The starting design is an antibody Fv modelled against the S4 RNA-binding domain of tyrosine--tRNA ligase from onion yellows phytoplasma.

Target sequence: ILLVDALVQTKLATSKSEAREFIKDNTIKLFNQKIKSLDFAITKKNTLFDKYVLLKKGKKNNALIVF

Starting design: VH: QVQLVQSGAEVKKPGSSVKVSCKASGGSLSTLLFGWVRQAPGQGLEWVGSVILVIDRTNYARKFQGRVTITADKSSNIAYMELTSLRFEDTAVYYCARTNRDPSGKIFENVNFALEVWGQGTTVTVSS VL: QSALTQPPSASGSPGQSVTISCTGTYNDPGEDVFESWYQQHAGKVPKLMIFEVDDRASGVPDRFSGSKSGNTASLTVSGLQAEDEADYYCSSFTIQTLKSVFGGGTKLTVL

Folding the sequences together gives this model.
Amino acid sequence: ILLVDALVQTKLATSKSEAREFIKDNTIKLFNQKIKSLDFAITKKNTLFDKYVLLKKGKKNNALIVF
Amino acid sequence: QVQLVQSGAEVKKPGSSVKVSCKASGGSLSTLLFGWVRQAPGQGLEWVGSVILVIDRTNYARKFQGRVTITADKSSNIAYMELTSLRFEDTAVYYCARTNRDPSGKIFENVNFALEVWGQGTTVTVSS
Amino acid sequence: QSALTQPPSASGSPGQSVTISCTGTYNDPGEDVFESWYQQHAGKVPKLMIFEVDDRASGVPDRFSGSKSGNTASLTVSGLQAEDEADYYCSSFTIQTLKSVFGGGTKLTVL
Repeated sequence: ILLVDALVQTKLATSKSEAREFIKDNTIKLFNQKIKSLDFAITKKNTLFDKYVLLKKGKKNNALIVF
Repeated sequence: QVQLVQSGAEVKKPGSSVKVSCKASGGSLSTLLFGWVRQAPGQGLEWVGSVILVIDRTNYARKFQGRVTITADKSSNIAYMELTSLRFEDTAVYYCARTNRDPSGKIFENVNFALEVWGQGTTVTVSS
Repeated sequence: QSALTQPPSASGSPGQSVTISCTGTYNDPGEDVFESWYQQHAGKVPKLMIFEVDDRASGVPDRFSGSKSGNTASLTVSGLQAEDEADYYCSSFTIQTLKSVFGGGTKLTVL
């Protein structure tokens, strides 16, 4: 799943355009690692236990995606 | 509103085992963080172990590794903690506790891992 | 993150502010740590007060506040009242390791 799409599906962003702005603003983390690439795709390599990722916007907006 | 109701007090001899139950009512067991915490007389809170049901993973505090087993039965809505090879220092009140929200589906908004719902505690006394 | 250190006691007079510290919320690279604070009156079950550093649990008065600076989380009780006399515990959860830790606890006395 593309990071931009994940941000919209988790409601951390209201649109793909807003999601791209958040990524450009360095406000998006996958777990504790900032993601700066607009093309970033979340894959099994990014998951813990082949099962989930923690997606963050800023300091307090957390979402969990289960695969 | 979900409530956690634990099994009654137990008196055990050293070397035996105890199995404490924790039933969720008014809701289900948490699919995020569900944990077991104990408190010996006059002492602080101590983590025993946890389950994250959505990923079927259990973590035990190192102190209890090899002596504790935490299980959950989703169909009966009961979690269990079994502690074996009991010692006098295992005398404590044992609590179950969980996160307040049960996420559903694959996408979980506004998650946290704080223990908001607590059982009433189960006193386990180990004496000869 | 092996241990959380709290002062064993704290005290204040009614109406004053008291701050309880919790040190040891280390951040290894790539780890996400979630902090929380619990209140326990004598003979009662623990009650969640603060989660995610500074968010109050439902029904918790706004005179309870949380903060974090570096590896130290803090709980501040302002406008101290007699019912605030209790034990207070900080806790952390690390999502990558699934490890949870409680601090040793702080007995708050209202003078």

Binder residues are marked HC (heavy chain) or LC (light chain), and unmarked residues are the target's. Numbering runs sequentially along each chain. Every structure and binding outcome here is a computational judgement, not a measurement.

CDR-H3 lies along a target strand, pairing backbone to backbone with N62, L64 and V66. CDR-H2 and CDR-L3 cover a largely hydrophobic patch around F49 and Y52, while acidic binder residues form salt bridges with K11, K56 and K60. Each design modifies the best one so far, called the parent sequence.

Q: HC I107 rests against Q9 and T10. Does HC I107K improve predicted binding?

A: No, it is neither better nor worse, and the parent stays. Lysine keeps both contacts, hydrogen-bonds to Q9 and reaches I65. Its long aliphatic stem probably substitutes for isoleucine.

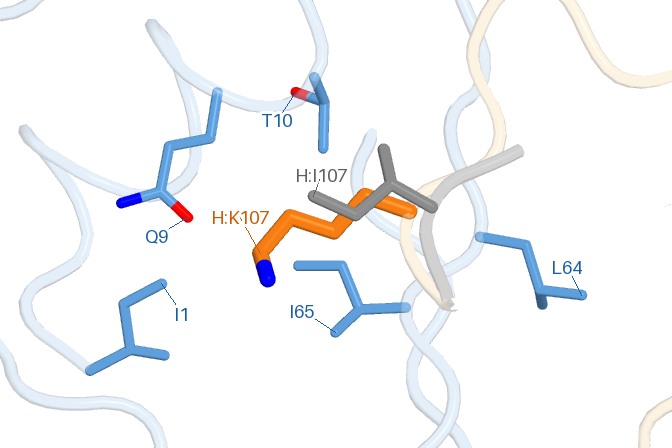
HC I107K near Q9, T10 and I65, with the old side chain gray, the new one orange and target residues blue. In every panel, a dashed line is a polar contact in that particular model; a bond that most other predictions lack is treated as absent in the text.

Q: HC V111 touches N62 and pairs with its backbone. Claim: HC V111S is predicted to bind better than the parent sequence. Agree or disagree?

A: Disagree; predicted binding is worse. A hydrogen bond to N62 remains, but the backbone pairing and packing go. Valine's branching may help keep this stretch extended.

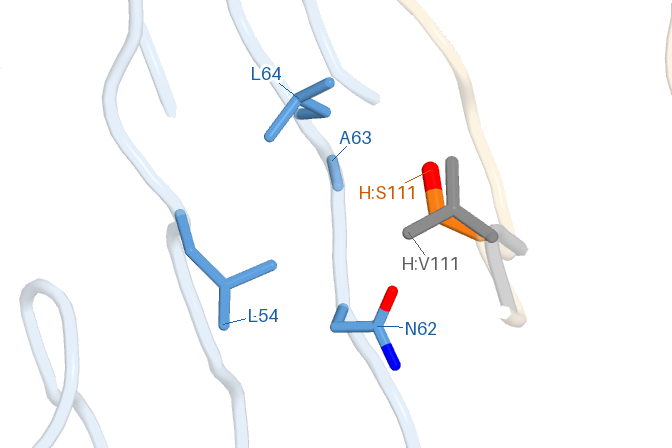
HC V111S beside L54, N62 and L64.

Q: HC R57 contacts F49, LC E31 hydrogen-bonds to N32, and LC D32 meets F31, N32 and L54 while salt-bridging K56. Is weaker binding predicted for HC R57Y with LC E31S/D32Y?

A: No, comparable binding is predicted, so none is kept. HC Y57 still meets F49, LC S31 keeps the N32 bond, and LC Y32 lies against L54 and hydrogen-bonds to K56, perhaps offsetting the lost salt bridge.

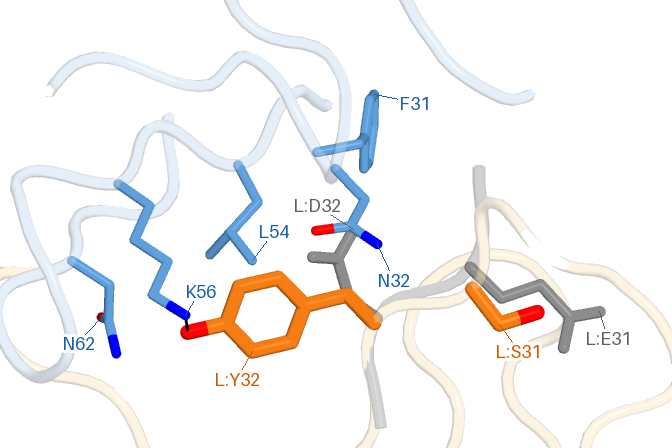
LC E31S/D32Y near N32, L54 and K56.

Q: HC F108 covers L64 and V66, HC E109 salt-bridges K11, and LC E31 bonds to N32. Does HC F108I/E109N with LC E31Y improve complementarity?

A: Yes, modelled binding improves, and all three carry forward. HC I108 retains packing and backbone pairing with L64, HC N109 grazes T10, N62 and A63, and LC Y31 keeps the N32 bond. Smaller side chains may seat CDR-H3 better, though no single mutation can be credited.

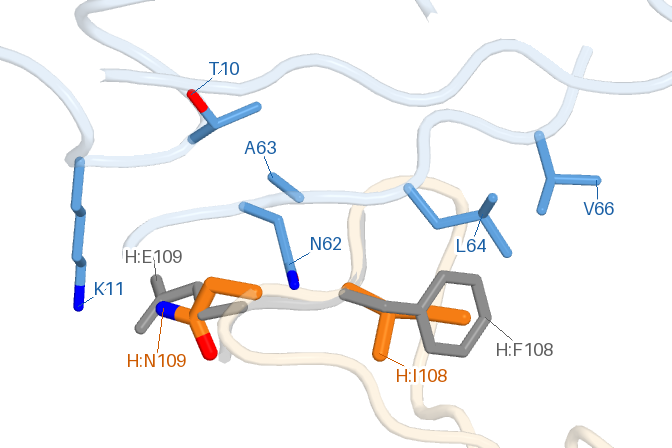
HC F108I/E109N near T10, K11, L64 and V66.

Q: LC F34 now only brushes L54 and N62. Is predicted binding worse or better with LC F34S?

A: Neither; the prediction is about level, and the parent stays. Serine makes no steady contact, and Y52 loses LC I95 but gains HC I52 as a neighbour. The ring appears dispensable here.

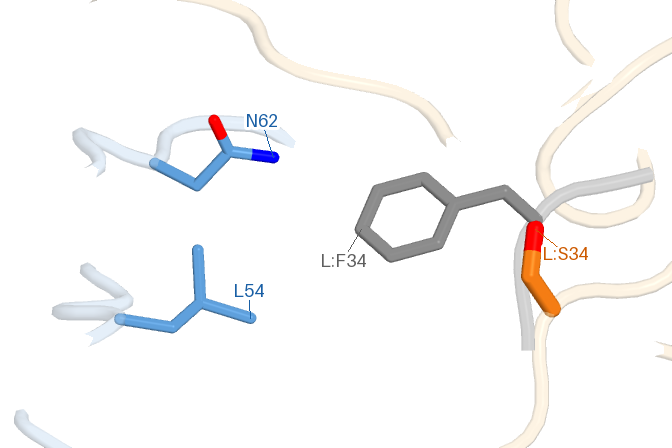
LC F34S near L54 and N62.

Q: HC R57 leans on F49. Does HC R57I represent an improvement?

A: Yes, a predicted improvement, and it joins the parent sequence. Isoleucine meets both F49 and K51, while HC I55 gains a backbone hydrogen bond to K51 and contact with V66. A compact, uncharged side chain probably suits this aromatic and lysine surface better than arginine.

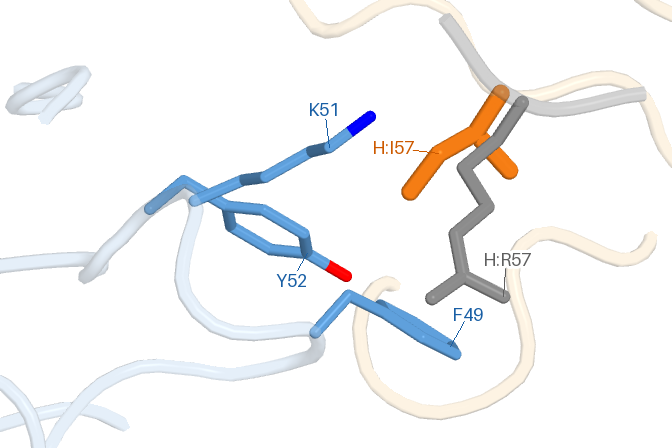
HC R57I beside F49, K51 and Y52.

Q: HC I55 nestles against K51, Y52 and V66. Claim: HC I55L is predicted to be the better binder. Agree or disagree?

A: Disagree; it is computed to be about equal and is set aside. Leucine keeps Y52, V66 and the hydrogen bond to K51, suggesting that either aliphatic shape serves.

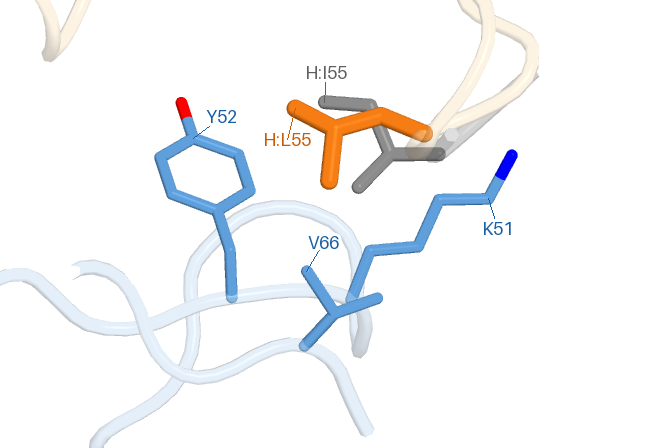
HC I55L beside K51, Y52 and V66.

Q: HC I55 has those same contacts, while HC T99 and LC T94 have no steady ones. Would HC I55L/T99D with LC T94S be expected to bind less well than the parent sequence?

A: No, better binding is predicted, and this becomes the parent sequence. Leucine touches K51, Y52 and V66, and HC N110 gains a hydrogen bond to N62. Since HC I55L alone is neutral, the other mutations probably contribute, though indirectly, as both remain off the target.

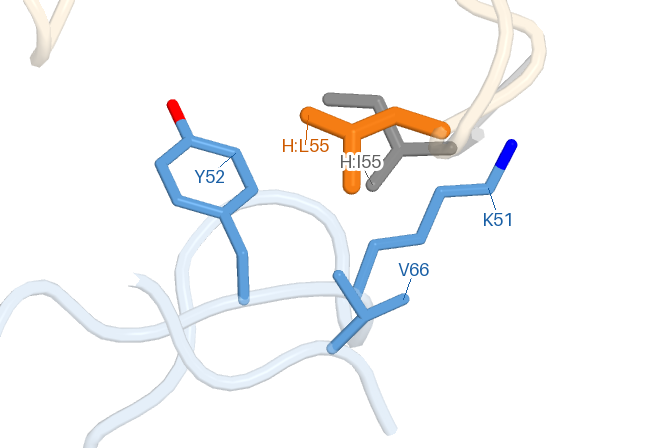
HC I55L in this combination, with K51, Y52 and V66.

Q: HC I107 meets Q9 and T10, LC D55 salt-bridges K60, and LC I95 sits against F31 and Y52. Does HC I107S with LC D55R/I95W improve the fit?

A: No, predicted binding worsens greatly. The binder cannot be placed reliably, so its new contacts are unknown. Repulsion from K60, crowding by tryptophan and lost packing at T10 are all possible causes.

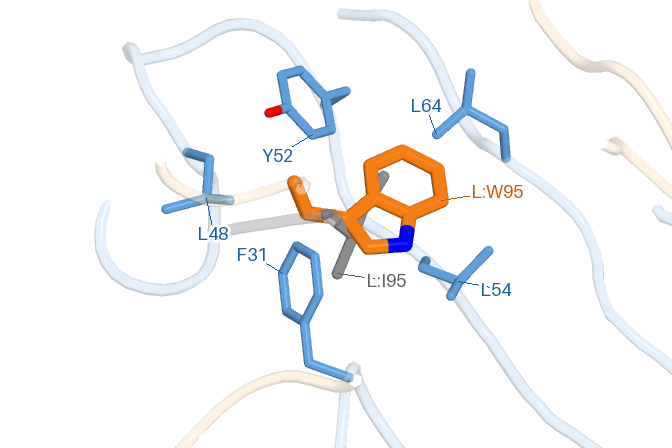
LC I95W with F31, Y52 and L54.

Q: HC L55 contacts K51, Y52 and V66, LC F34 touches L54, and LC D54 salt-bridges K60. Is modelled binding worse or better with HC L55K and LC F34K/D54Q?

A: Far worse, by prediction. The new residues merely graze K51, K56 and K60, respectively. Lost packing and a more positive charge facing these lysines probably both hurt.

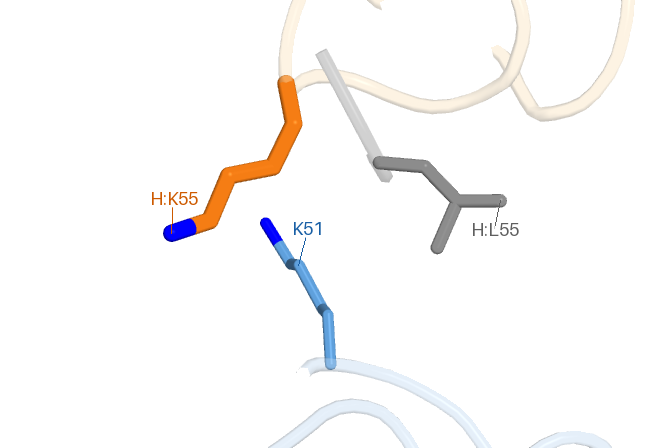
HC L55K near K51, with the old binder laid onto the new pose.

Q: HC I108 pairs with the L64 backbone, while HC S30 and LC S94 lack steady contacts. Is HC S30N/I108P with LC S94V an improvement?

A: No, it is a large predicted regression. Proline only skims A63 and L64, HC K106 loses its pairing with V66, and the other new residues stay off the target. Proline has no amide hydrogen to donate, making disrupted strand pairing the likeliest cause.

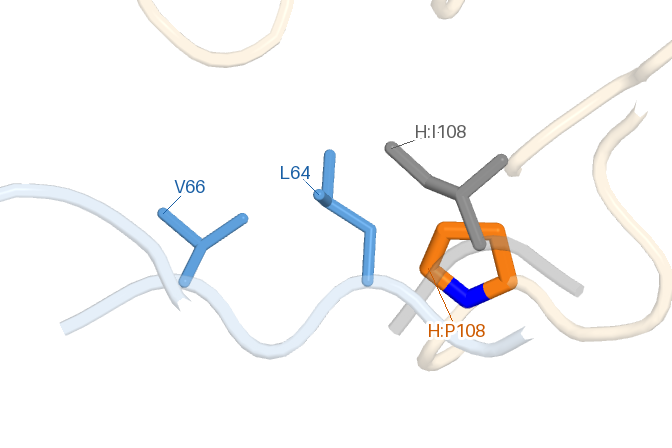
HC I108P beside L64 and V66.

Q: HC N109 now bonds to the T10 backbone, LC D32 engages F31, N32 and K56, and LC L98 touches F49 and Y52. Claim: HC N109W with LC D32E/L98Y is predicted to bind better. Agree or disagree?

A: Disagree; it is expected to bind far worse. HC W109 keeps the T10 bond and LC Y98 adds one to Y52. LC E32 holds K56 but trades F31 and N32 for L54. That shift or the added bulk may be responsible.

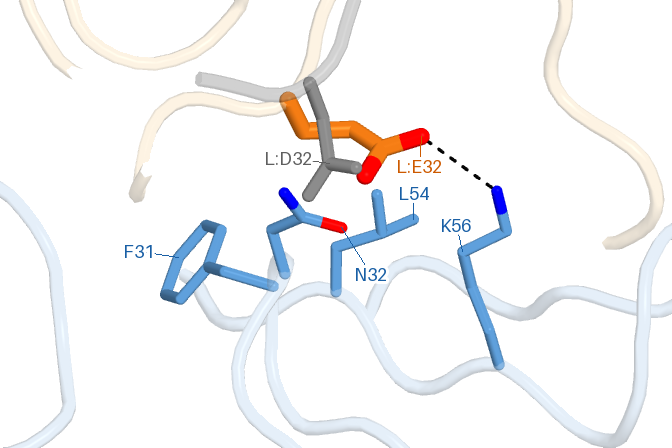
LC D32E among F31, N32, L54 and K56.

Q: HC L55 lies against K51, Y52 and V66, LC Y31 grazes N32, and LC F34 meets L54. Is weaker binding expected from HC L55Q with LC Y31F/F34R?

A: Yes, much weaker binding is predicted. LC F31 rests on N32, but HC Q55 and LC R34 make no lasting contact, and LC I95 leaves Y52. Losing the hydrophobic anchor at HC 55 plausibly contributes.

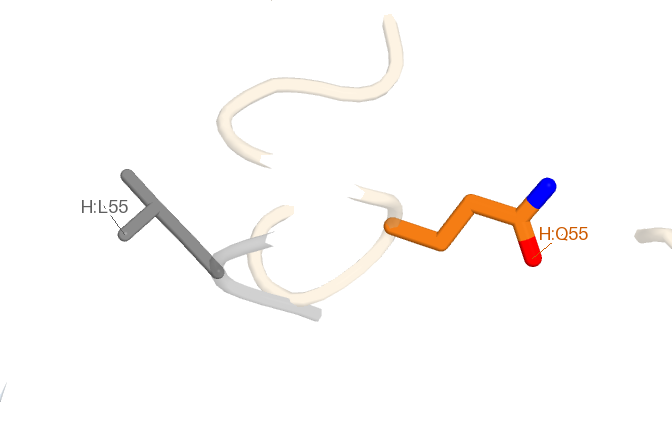
HC L55Q, with the old binder laid onto the new pose and no target residue close enough to draw.

Q: HC I108 sits against L64 and pairs with its backbone. Does HC I108L improve complementarity?

A: No, modelled binding worsens. Leucine preserves both interactions, so the contacts do not explain the drop. Isoleucine's greater preference for a strand conformation might.

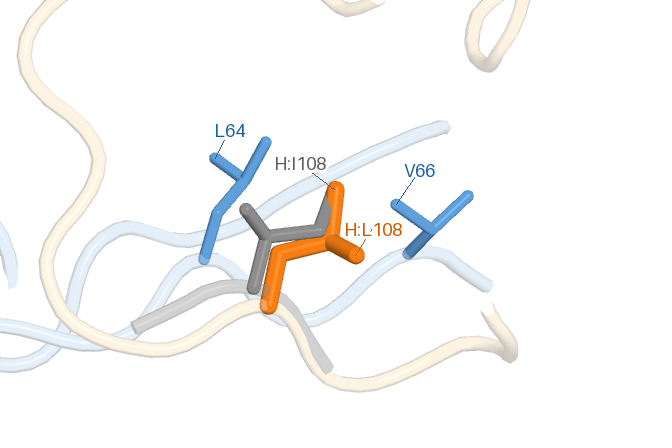
HC I108L beside L64 and V66.

Q: HC N109 hydrogen-bonds to the T10 backbone. Is computed binding worse or better with HC N109Y?

A: It is predicted to be far worse. Tyrosine touches T10 without the bond, and LC L98 loses F49. Because tryptophan keeps that bond in another poor design, size may matter as well as hydrogen bonding.

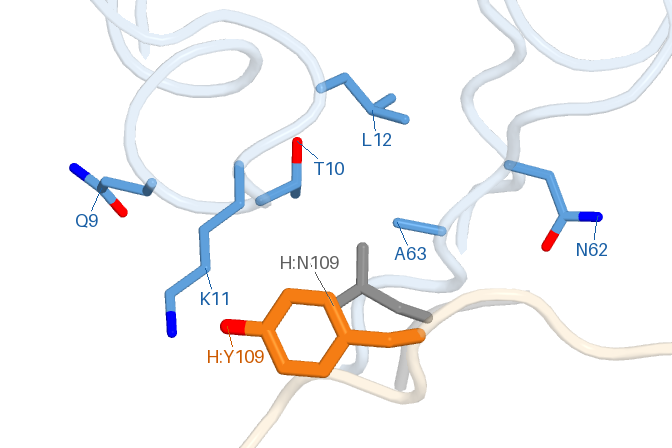
HC N109Y near T10, K11 and A63.

Q: HC I108 contacts L64, LC I95 meets F31 and Y52, and LC L98 covers F49 and Y52. Does HC I108V with LC I95W/L98N represent an improvement?

A: No, computed binding falls sharply. Valine keeps the backbone pairing but loses packing against L64. Tryptophan meets F31 and L48, asparagine meets F49, and both hydrogen-bond to Y52 without nestling against it. Polar bonds apparently cannot replace the lost nonpolar contact.

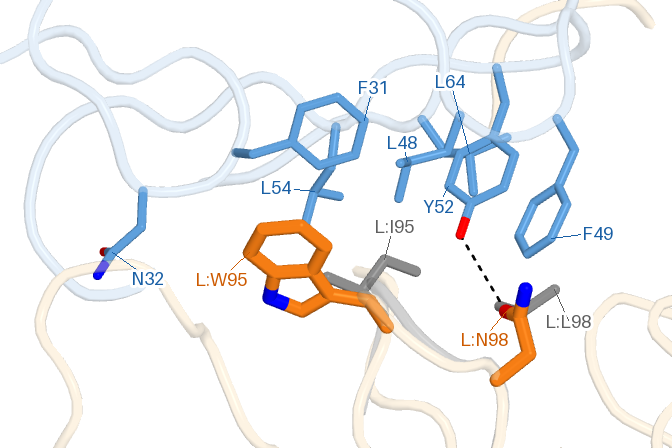
LC I95W/L98N around F31, L48, F49 and Y52.

Q: HC I107 touches Q9 and T10, LC G30 bonds to N32, and LC F34 meets L54. Claim: HC I107L with LC G30T/F34A beats the parent sequence. Agree or disagree?

A: Disagree; predicted binding is worse. Leucine adds I65, but threonine loses the N32 bond and alanine leaves L54. Since removing the ring is tolerated in LC F34S, glycine's backbone freedom may be the greater loss.

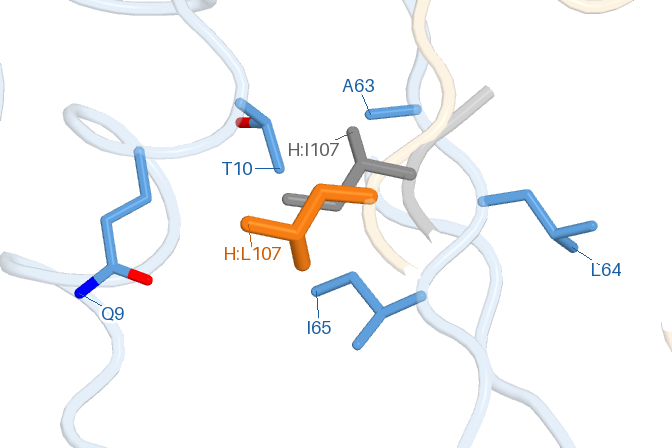
HC I107L near Q9, T10 and I65.

Q: LC P29 and LC Y31 lightly touch N32, and LC F34 rests on L54. Would LC P29L/Y31L/F34D be expected to bind less well than the parent sequence?

A: Yes, weaker binding is predicted. LC L31 still brushes N32, while the other two have no steady contact. Replacing proline may loosen CDR-L1, but the effects cannot be separated.

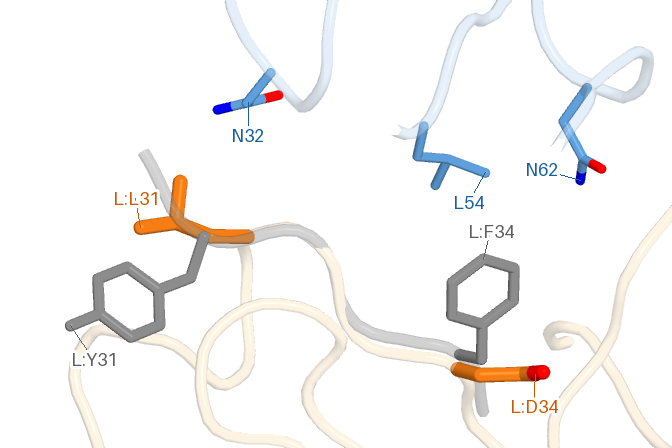
LC Y31L/F34D near N32, L54 and N62.

The best design overall carries HC I55L/R57I/T99D/F108I/E109N and LC E31Y/T94S. Its interface is modelled with confidence, and it is predicted to bind far better than the start.

Final design: VH: QVQLVQSGAEVKKPGSSVKVSCKASGGSLSTLLFGWVRQAPGQGLEWVGSVILVLDITNYARKFQGRVTITADKSSNIAYMELTSLRFEDTAVYYCARDNRDPSGKIINNVNFALEVWGQGTTVTVSS VL: QSALTQPPSASGSPGQSVTISCTGTYNDPGYDVFESWYQQHAGKVPKLMIFEVDDRASGVPDRFSGSKSGNTASLTVSGLQAEDEADYYCSSFSIQTLKSVFGGGTKLTVL

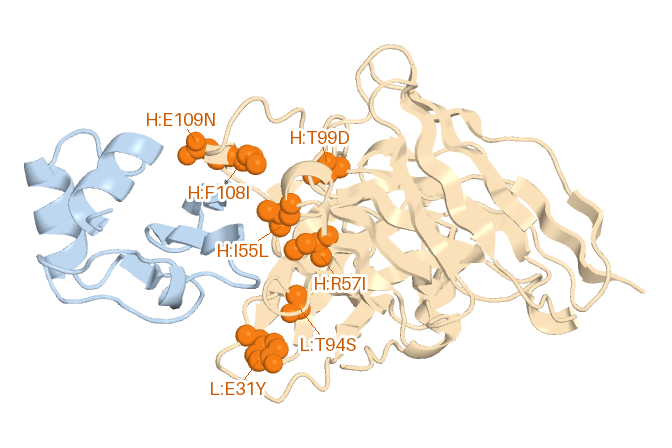
The final complex, with the target pale blue, the binder pale orange and side chains that differ from the start as orange spheres.

The predictions favor a CDR-H3 that pairs with the target strand from N62 to V66, with isoleucine at HC 108, valine at HC 111 and a small polar asparagine at HC 109 facing T10. Around F49, K51 and Y52, they favor aliphatic side chains: isoleucine or leucine at HC 55, isoleucine at HC 57, and the original LC I95 and LC L98. Keeping LC G30 near N32 and acidic residues at LC 54 and LC 55 opposite K60 also looks useful, while HC 107 tolerates lysine and LC 34 serine.

They disfavor leucine at HC 108, serine at HC 111 and a large aromatic at HC 109. Proline in the paired strand, polar residues at HC 55, tryptophan at LC 95 and positive charge facing the target's lysines also look best avoided, although that evidence comes only from combined mutations.